Side-chain swaps in a minibinder against an HPr family phosphocarrier protein

The target, an HPr family phosphocarrier protein from Eubacteriales: MIKVPVNFKRTEDAVEFVKIANEYPFQMDLASGSRIVDAKSLLGTIAISQAEGLSLRIYSNPSPSTEQLLNAMQNYL

The starting binder, 91 residues long: SSSKYKKKLRKIAKELKKKAGKSKIALFYIADFEHIVDRLPGSKHPKKVFNLLLKIAKVILKFIDKGDKFNEEILQEGAETFAKTLDVIAQ

Modelled complex:
């Protein structure tokens, strides 16, 4: 599992993040404390986007594809 | 009966997809809607979930009608209703 901090400054950031997440086959969640939503869910991501301590969880072993994903969404990390 | 609600909501999702066309944001909204519809039969409060999903469908229509580029207030309204719906399903 890969775990990284996430920060969204505006709702448009969450929308772009979800578009990127849907381009990859990994299972992924956004988490803040006990709140967990599917990172591929548009409405779920917007709902949690302003929570404190937000992190992305990628349920995969590190690979070139996970590096590509993290690079693609680096503006939100 | 929760199967009656599910059948009505699936018909609504089909009509929303026709209106959304190729709009990726609208299609993501509709995917979120459909995921909750699939969980409706397991809910202790199926009529409340149904009514919340009708509210989400109205938000999706507003988004489609204003053209895909849009309105943070409509997105936030949808997200708040979606979060409430998930809370009701979790009860």
């Amino acid at each position: 599992m890969i775990k990284v901090p996430v920060n969204f400054k505006r709702t448009e950031d969450a929308v772009e993040f979800v578009k990127i997440a849907n381009e990859y086959p990994f299972q992924m969640d956004l988490a803040s404390g006990s709140r967990i939503v599917d990172a591929k869910s548009l409405l779920g991501t917007i709902a949690i986007s302003q929570a404190e301590g937000l992190s992305l969880r990628i349920y995969s072993n590190p690979s070139p594809s996970t590096e590509q994903l993290l690079n693609a969404m680096q503006n939100y990390l | 009966s929760s199967s009656k609600y599910k059948k009505k909501l699936r018909k609504i999702a089909k009509e929303l997809k026709k209106k959304a066309g190729k709009s990726k944001i609208a299609l993501f909204y509709i995917a979120d809607f459909e995921h909750i519809v699939d969980r409706l039969p397991g809910s202790k409060h199926p009529k409340k979930v149904f009514n919340l999903l009708l509210k989400i469908a109205k938000v999706i229509l507003k988004f489609i009608d204003k053209g895909d580029k849009f309105n943070e207030e409509i997105l936030q309204e949808g997200a708040e209703t979606f979060a409430k719906t998930l809370d009701v399903i979790a009860q």

The site is mostly helical. Target residues V15, V18, L42, L43, G44, I46 and A47 form a largely nonpolar surface, accompanied by the polar T11, E12, K19 and N22, with R35 on a strand and S41 in a loop. Every structure and binding outcome here is computed rather than measured.

The starting binder meets this site with I25, F28, Y29 and D32 on helix 2, and E72, L75, Q76, A79 and F82 on helix 4. Each mutant is made from the best design so far, the incumbent, and compared with it. Residues belong to the binder unless marked as the target's.

Problem 1. Would you expect I25K with Y29N to loosen the binder's hold on the target?

Solution. Yes, the predicted hold loosens. In the incumbent, these helix 2 residues cover nonpolar side chains, I25 on target V15 and Y29 on target L43. The mutant cannot be placed reliably, so its contacts are unknown, but a charged lysine and a small polar asparagine are probably poor partners for that surface.

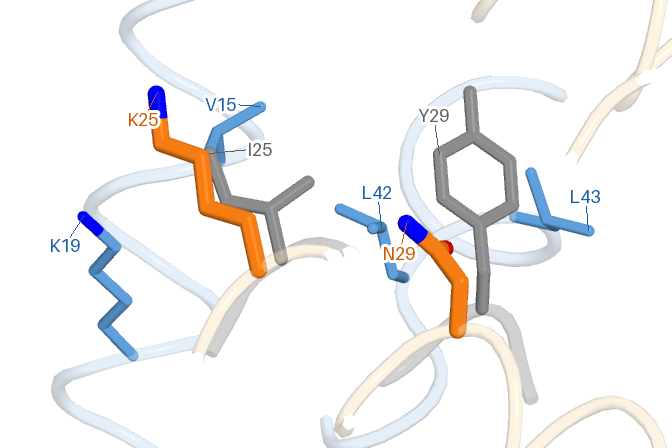
I25K and Y29N laid onto the earlier design's pose, with old side chains gray, new ones orange, and target V15, K19, L42 and L43 blue. Throughout, dashed lines are the polar contacts of just the one model drawn; some don't hold up in repeat predictions, and the text doesn't count them.

Problem 2. Does L75I with F82M reduce binding?

Solution. Yes, it reduces predicted binding. On helix 4, L75 rests against target T11 and I46, and F82 against target L43 and G44. No dependable pose emerges for the mutant. Both swaps keep nonpolar character, which suggests that shape matters at one position or both.

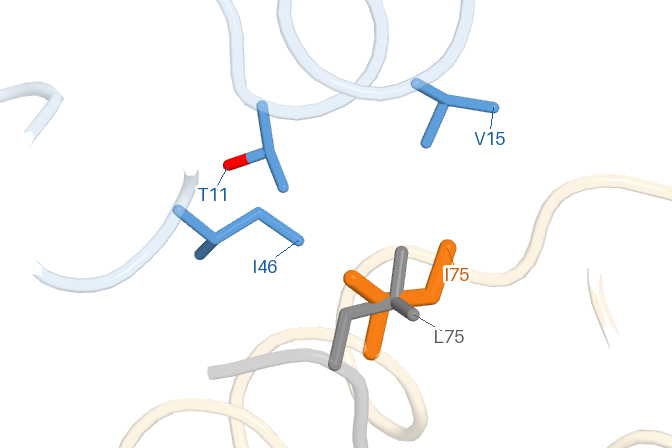
L75I beside target T11, V15 and I46.

Problem 3. Is the mutant with I25V and E72H a stronger binder?

Solution. No, it is predicted to bind about as well, and the incumbent stays. Where I25 sits against target V15, the shorter valine only grazes target V15 and L42. H72 gives up the hydrogen bond from E72 to target T11 and hardly reaches that residue. Neither original contact seems essential.

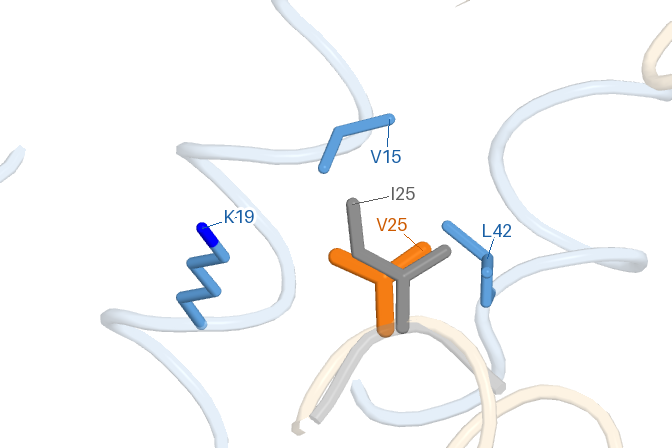
I25V with target V15, K19 and L42.

Problem 4. Does the mutant with F28Q and G78I bind less well than the incumbent?

Solution. Yes, less well in the prediction. F28 lies against target V18, K19 and L42, while G78 on helix 4 just brushes target L43. Glutamine may sacrifice nonpolar contact, or isoleucine may crowd a spot that had no side chain. The mutant's placement is too uncertain to tell.

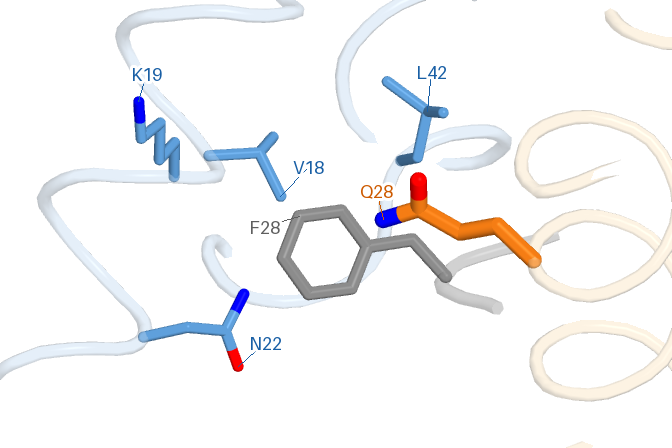
F28Q among target V18, K19, N22 and L42.

Problem 5. Could G78F with A79L boost binding?

Solution. No, the pair is predicted to reduce it. A79 fits against target I46 and A47, next to the light touch of G78 on target L43. The mutant has no trustworthy pose, but two larger side chains here plausibly hold helix 4 away from the target.

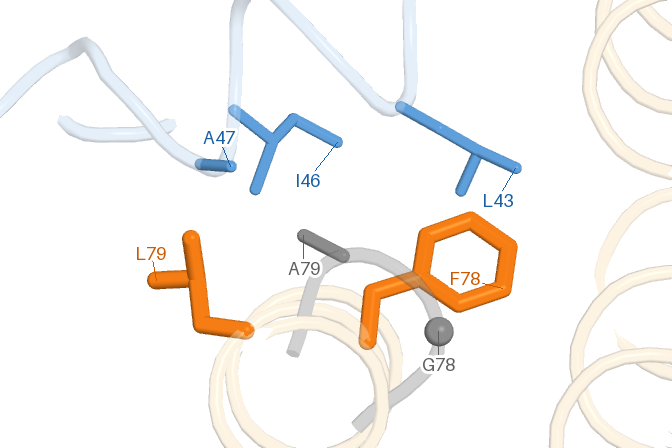
G78F and A79L near target L43, I46 and A47.

Problem 6. In your opinion, does D32L with G78I push affinity up or down?

Solution. Predicted affinity goes down. D32 nestles against target S41 and L43, and hydrogen bonds to target S41 and the backbone of target L42 and L43. A carboxylate suits such a cluster of hydroxyl and backbone donors, whereas a leucine side chain cannot accept these bonds. The mutant's pose is unresolved, and added bulk at position 78 may share the blame.

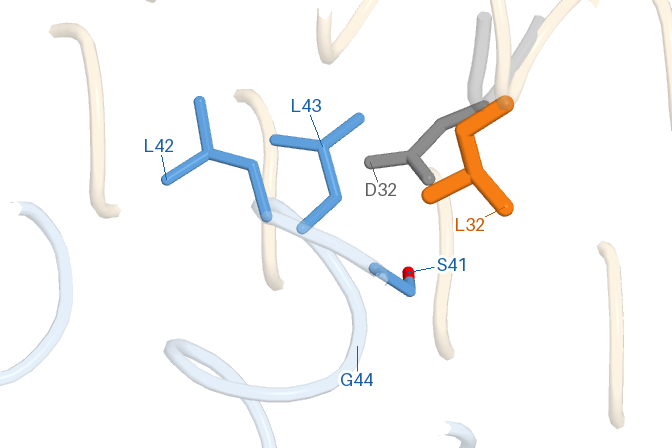
D32L laid onto the earlier design's pose, with target S41, L42, L43 and G44.

Problem 7. Would you expect F28L with G42Q to loosen the hold?

Solution. No, the predicted hold tightens greatly, and this mutant becomes the incumbent. Position 28 trades contact with target V18, K19 and L42 for contact with target N22 and L42. Leucine may fit more comfortably than the ring while staying nonpolar. Position 42, also on helix 2, has no lasting target contact before or after, though glutamine generally favors a helix more than glycine does. Either swap could supply the gain.

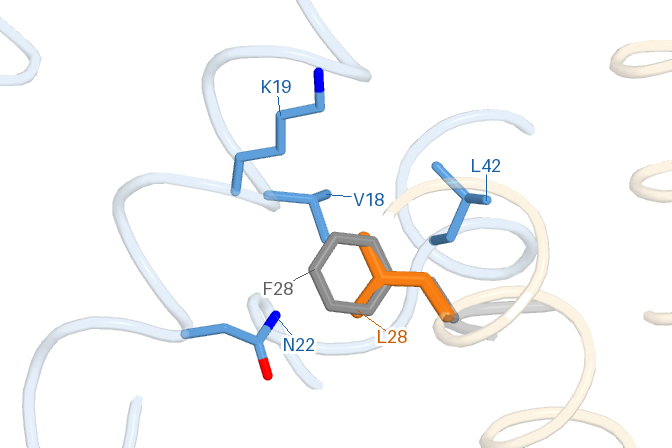
F28L with target V18, K19, N22 and L42.

Problem 8. Does F70M with A79G reduce binding?

Solution. Yes, computed binding falls. The loop residue F70 leans on target T11 and E12, whereas methionine meets target E12 and V15. Without the methyl group that fits against target I46 and A47, G79 only skims those residues and target L43. The hydrogen bond from Q76 to target T11 also disappears, so helix 4 may be less well seated.

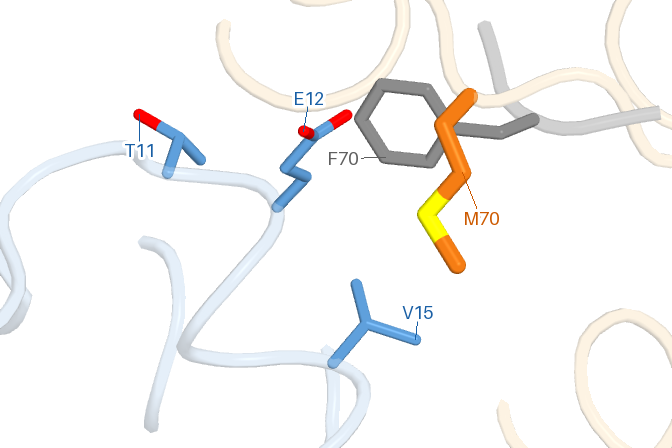
F70M beside target T11, E12 and V15.

Problem 9. Is the mutant with I25W and L75Y a stronger binder?

Solution. No, it is predicted to be far weaker. W25 keeps the contact with target V15 and adds target K19 and L42. Y75 keeps target I46 but exchanges target T11 for target L42. The contacts alone do not explain the drop, though two large rings converging on one leucine may crowd each other.

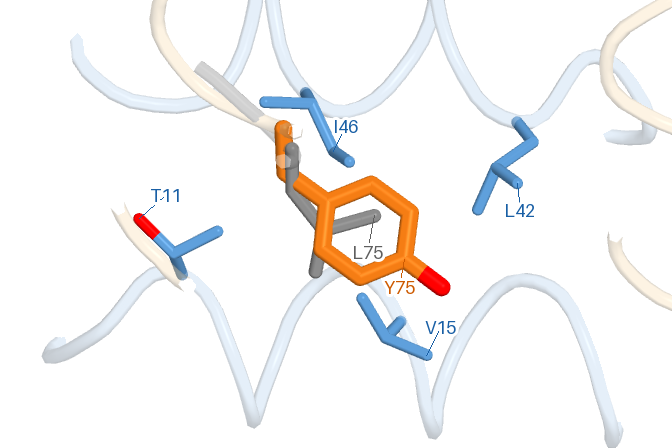
L75Y among target T11, V15, L42 and I46.

Problem 10. Does the mutant with Q76D and F82M bind less well than the incumbent?

Solution. Yes, it is predicted to bind far less well. The shorter D76 loses the hydrogen bond to target T11 and only brushes target T11 and I46. M82 retains target L43 but gives up target G44. A flat ring probably covers the exposed backbone of a glycine better than a flexible chain does, although the two losses cannot be weighed separately.

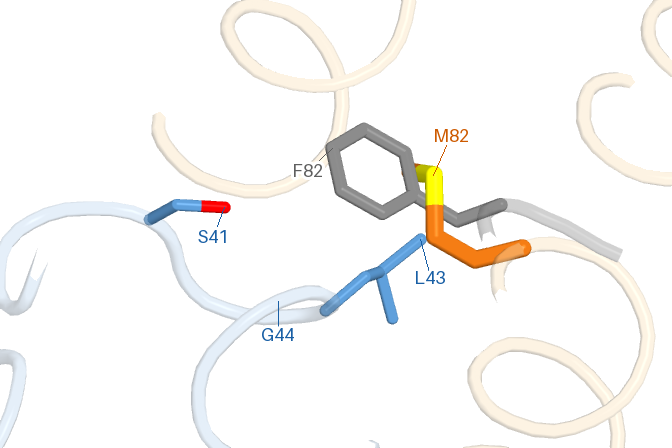
F82M near target S41, L43 and G44.

Problem 11. Could L75M with A79L boost binding?

Solution. No, modelled binding declines. M75 keeps target I46 but leaves target T11. L79 adds target L43 to its contacts with target I46 and A47, and L28 picks up target V18. However, E72 comes away from target T11, and both E72 and Q76 lose their hydrogen bonds to it. Extra bulk at position 79 may lever this part of helix 4 outward.

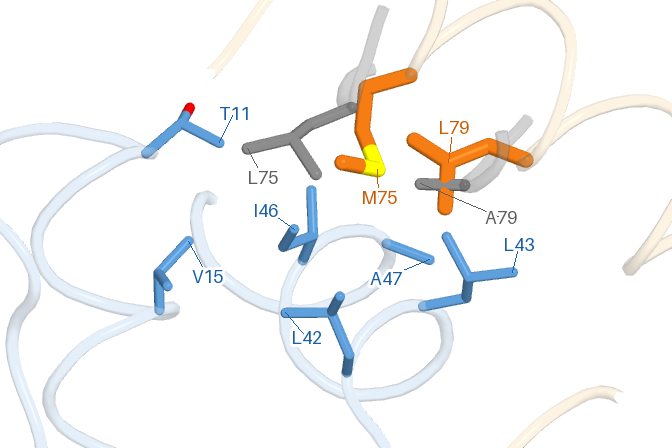
L75M and A79L with target T11, V15, L42, L43, I46 and A47.

Problem 12. Which way do you think I56L with D68G pushes affinity?

Solution. Predicted affinity goes up by a wide margin, and both swaps join the incumbent. I56 on helix 3 has no persistent target contact, and leucine there merely grazes target L43. Position 68, in a loop, has no steady contact in either form. The contacts do not account for so large a gain. Better internal packing or an easier turn through glycine are possibilities.

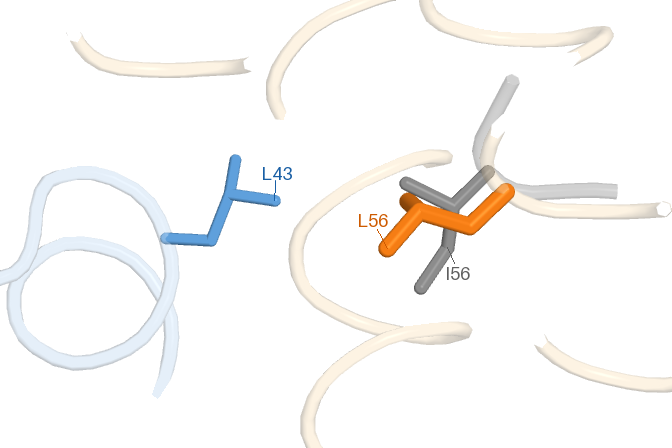
I56L and target L43.

Problem 13. Would you expect I25H with D32A to loosen the hold?

Solution. Yes, the predicted hold loosens sharply, and the mutant has no reliable position on the target. Alanine lacks the carboxylate that bonds to target S41 and the backbone of target L42 and L43. Histidine also replaces a nonpolar partner of target V15 with a more polar ring, so both swaps may contribute.

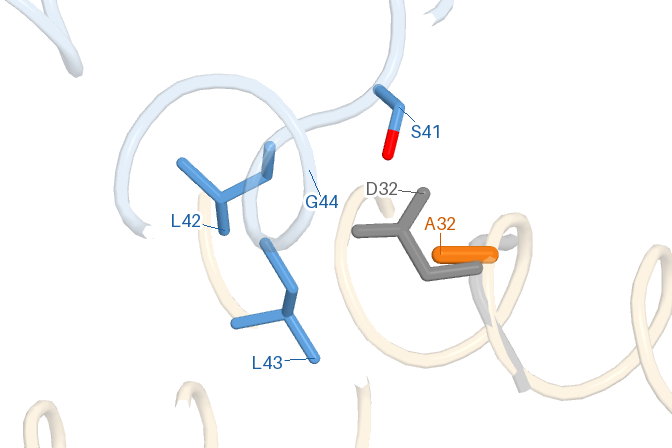
D32A laid onto the earlier design's pose, beside target S41, L42, L43 and G44.

Problem 14. Does L28Y with F82L reduce binding?

Solution. Yes, it greatly reduces predicted binding. In this incumbent L28 rests on target L42 alone, and tyrosine extends to target K19 and N22 as well. L82 holds target L43 but loses target G44. Elsewhere, Y29 leaves target L42, A79 leaves target I46, and Q76 loses its hydrogen bond to target T11. Adding a ring at 28, removing one at 82, or both seem to disturb the wider fit.

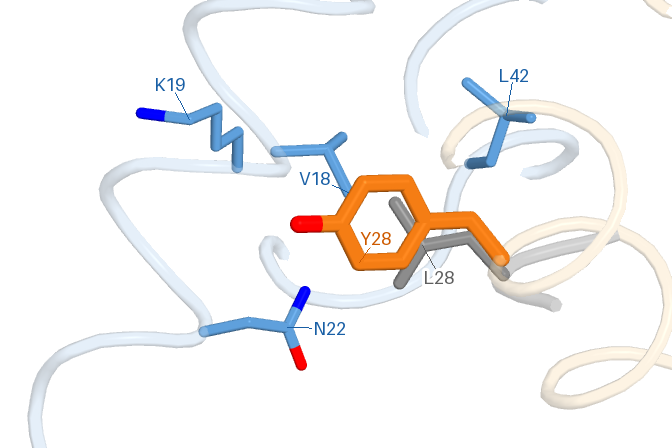
L28Y among target V18, K19, N22 and L42.

Problem 15. Is the mutant with D32M and F70N a stronger binder?

Solution. No, it is computed to be much weaker. Methionine cannot reproduce the hydrogen bonds of D32 around target S41, and asparagine is unlikely to cover target T11, E12 and V15 as F70 does in the incumbent. Both explanations rest on the old contacts, because the mutant's pose is uncertain.

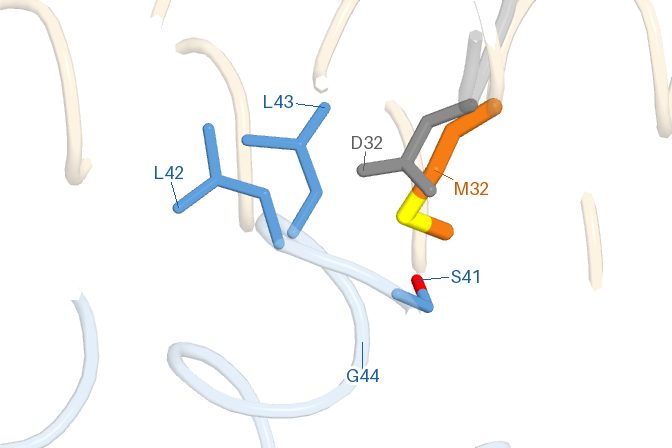
D32M laid onto the earlier design's pose, near target S41, L42, L43 and G44.

Problem 16. Does the mutant with Y29M and A83Q bind less well than the incumbent?

Solution. No, it is predicted to bind better, and it becomes the incumbent. Y29 contacts target L42 and L43, while methionine settles on target L43 alone. On helix 4, A83 lightly touches target A47, and glutamine adds an equally faint touch on target R35. Flexible methionine may fit the leucine better, but the contacts offer no clear cause, and neither swap is tested alone.

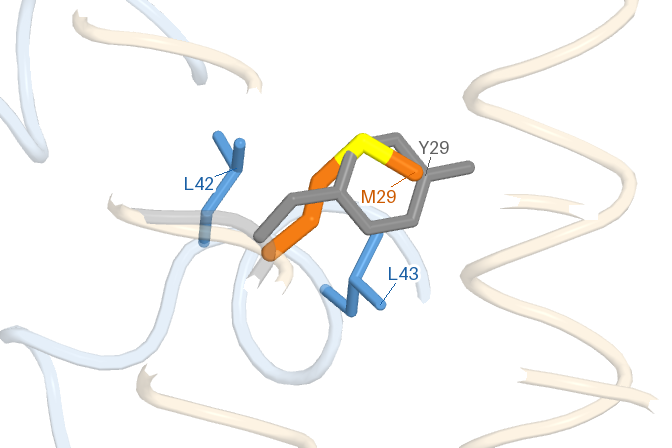
Y29M beside target L42 and L43.

Problem 17. Could M29Y with F70Y boost binding?

Solution. No, predicted binding falls, and the incumbent stays. Y29 regains target L42 alongside target L43. Y70 keeps the contacts with target T11, E12 and V15 and adds a hydrogen bond to the backbone of target E12, while E72 no longer sits near that residue's like charge. These apparently favorable changes do not explain the result. A preference for methionine at 29 fits both this mutant and the previous one, but each carries a second swap.

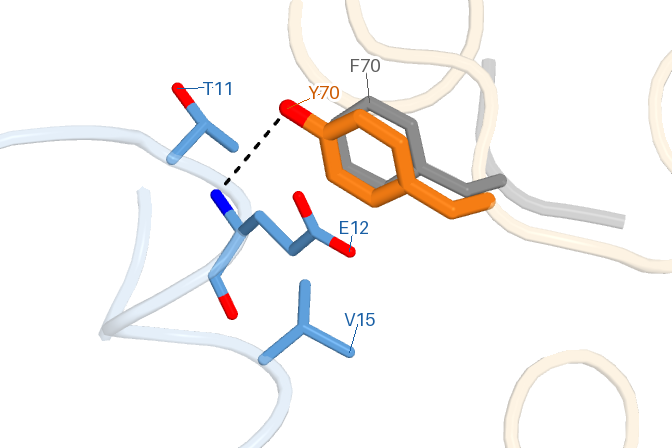
F70Y with target T11, E12 and V15.

The best design overall is the mutant from Problem 16, which carries F28L, Y29M, G42Q, I56L, D68G and A83Q. It is predicted to bind far better than the start, and its interface is modelled with confidence.

Its sequence: SSSKYKKKLRKIAKELKKKAGKSKIALLMIADFEHIVDRLPQSKHPKKVFNLLLKLAKVILKFIDKGGKFNEEILQEGAETFQKTLDVIAQ

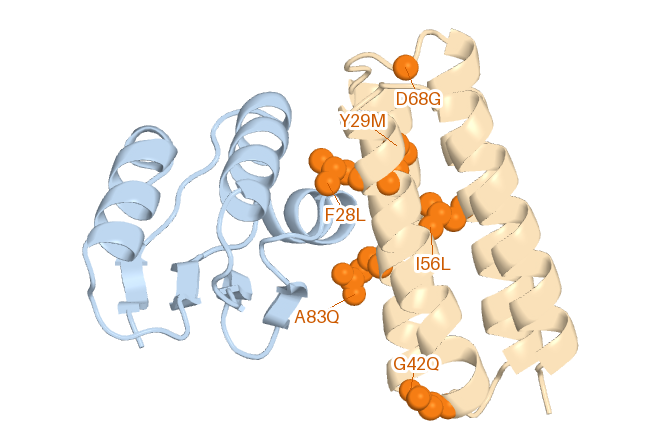
The whole final complex, with the target pale blue, the binder pale orange, and side chains that differ from the start as orange spheres.

What this target wants has to be inferred from paired swaps. The predictions favor an aspartate at 32, hydrogen bonded to target S41 and the backbone of target L42 and L43, since every mutant that replaces it fares worse. Along the same helix they favor moderately sized nonpolar side chains: isoleucine at 25 for target V15, with valine apparently tolerated, leucine at 28 for target L42, and methionine at 29 for target L43.

In the loop and helix 4, they favor F70 across target T11, E12 and V15, L75 on target I46, the small A79 against target L43, I46 and A47, and the ring of F82 over target L43 and G44. Q76 supplies a hydrogen bond to target T11 that several poorer mutants lose, whereas the bond from E72 appears dispensable. Q42, L56, G68 and Q83 arrive with predicted gains and are worth keeping despite little or no target contact.

The predictions argue against mutants with polar side chains or large rings at 25 and 28, asparagine at 29, or added bulk at 78 and 79, and against replacing D32, F70, L75 or F82. They favor a close fit on this nonpolar surface, and touching more of it does not by itself improve a design.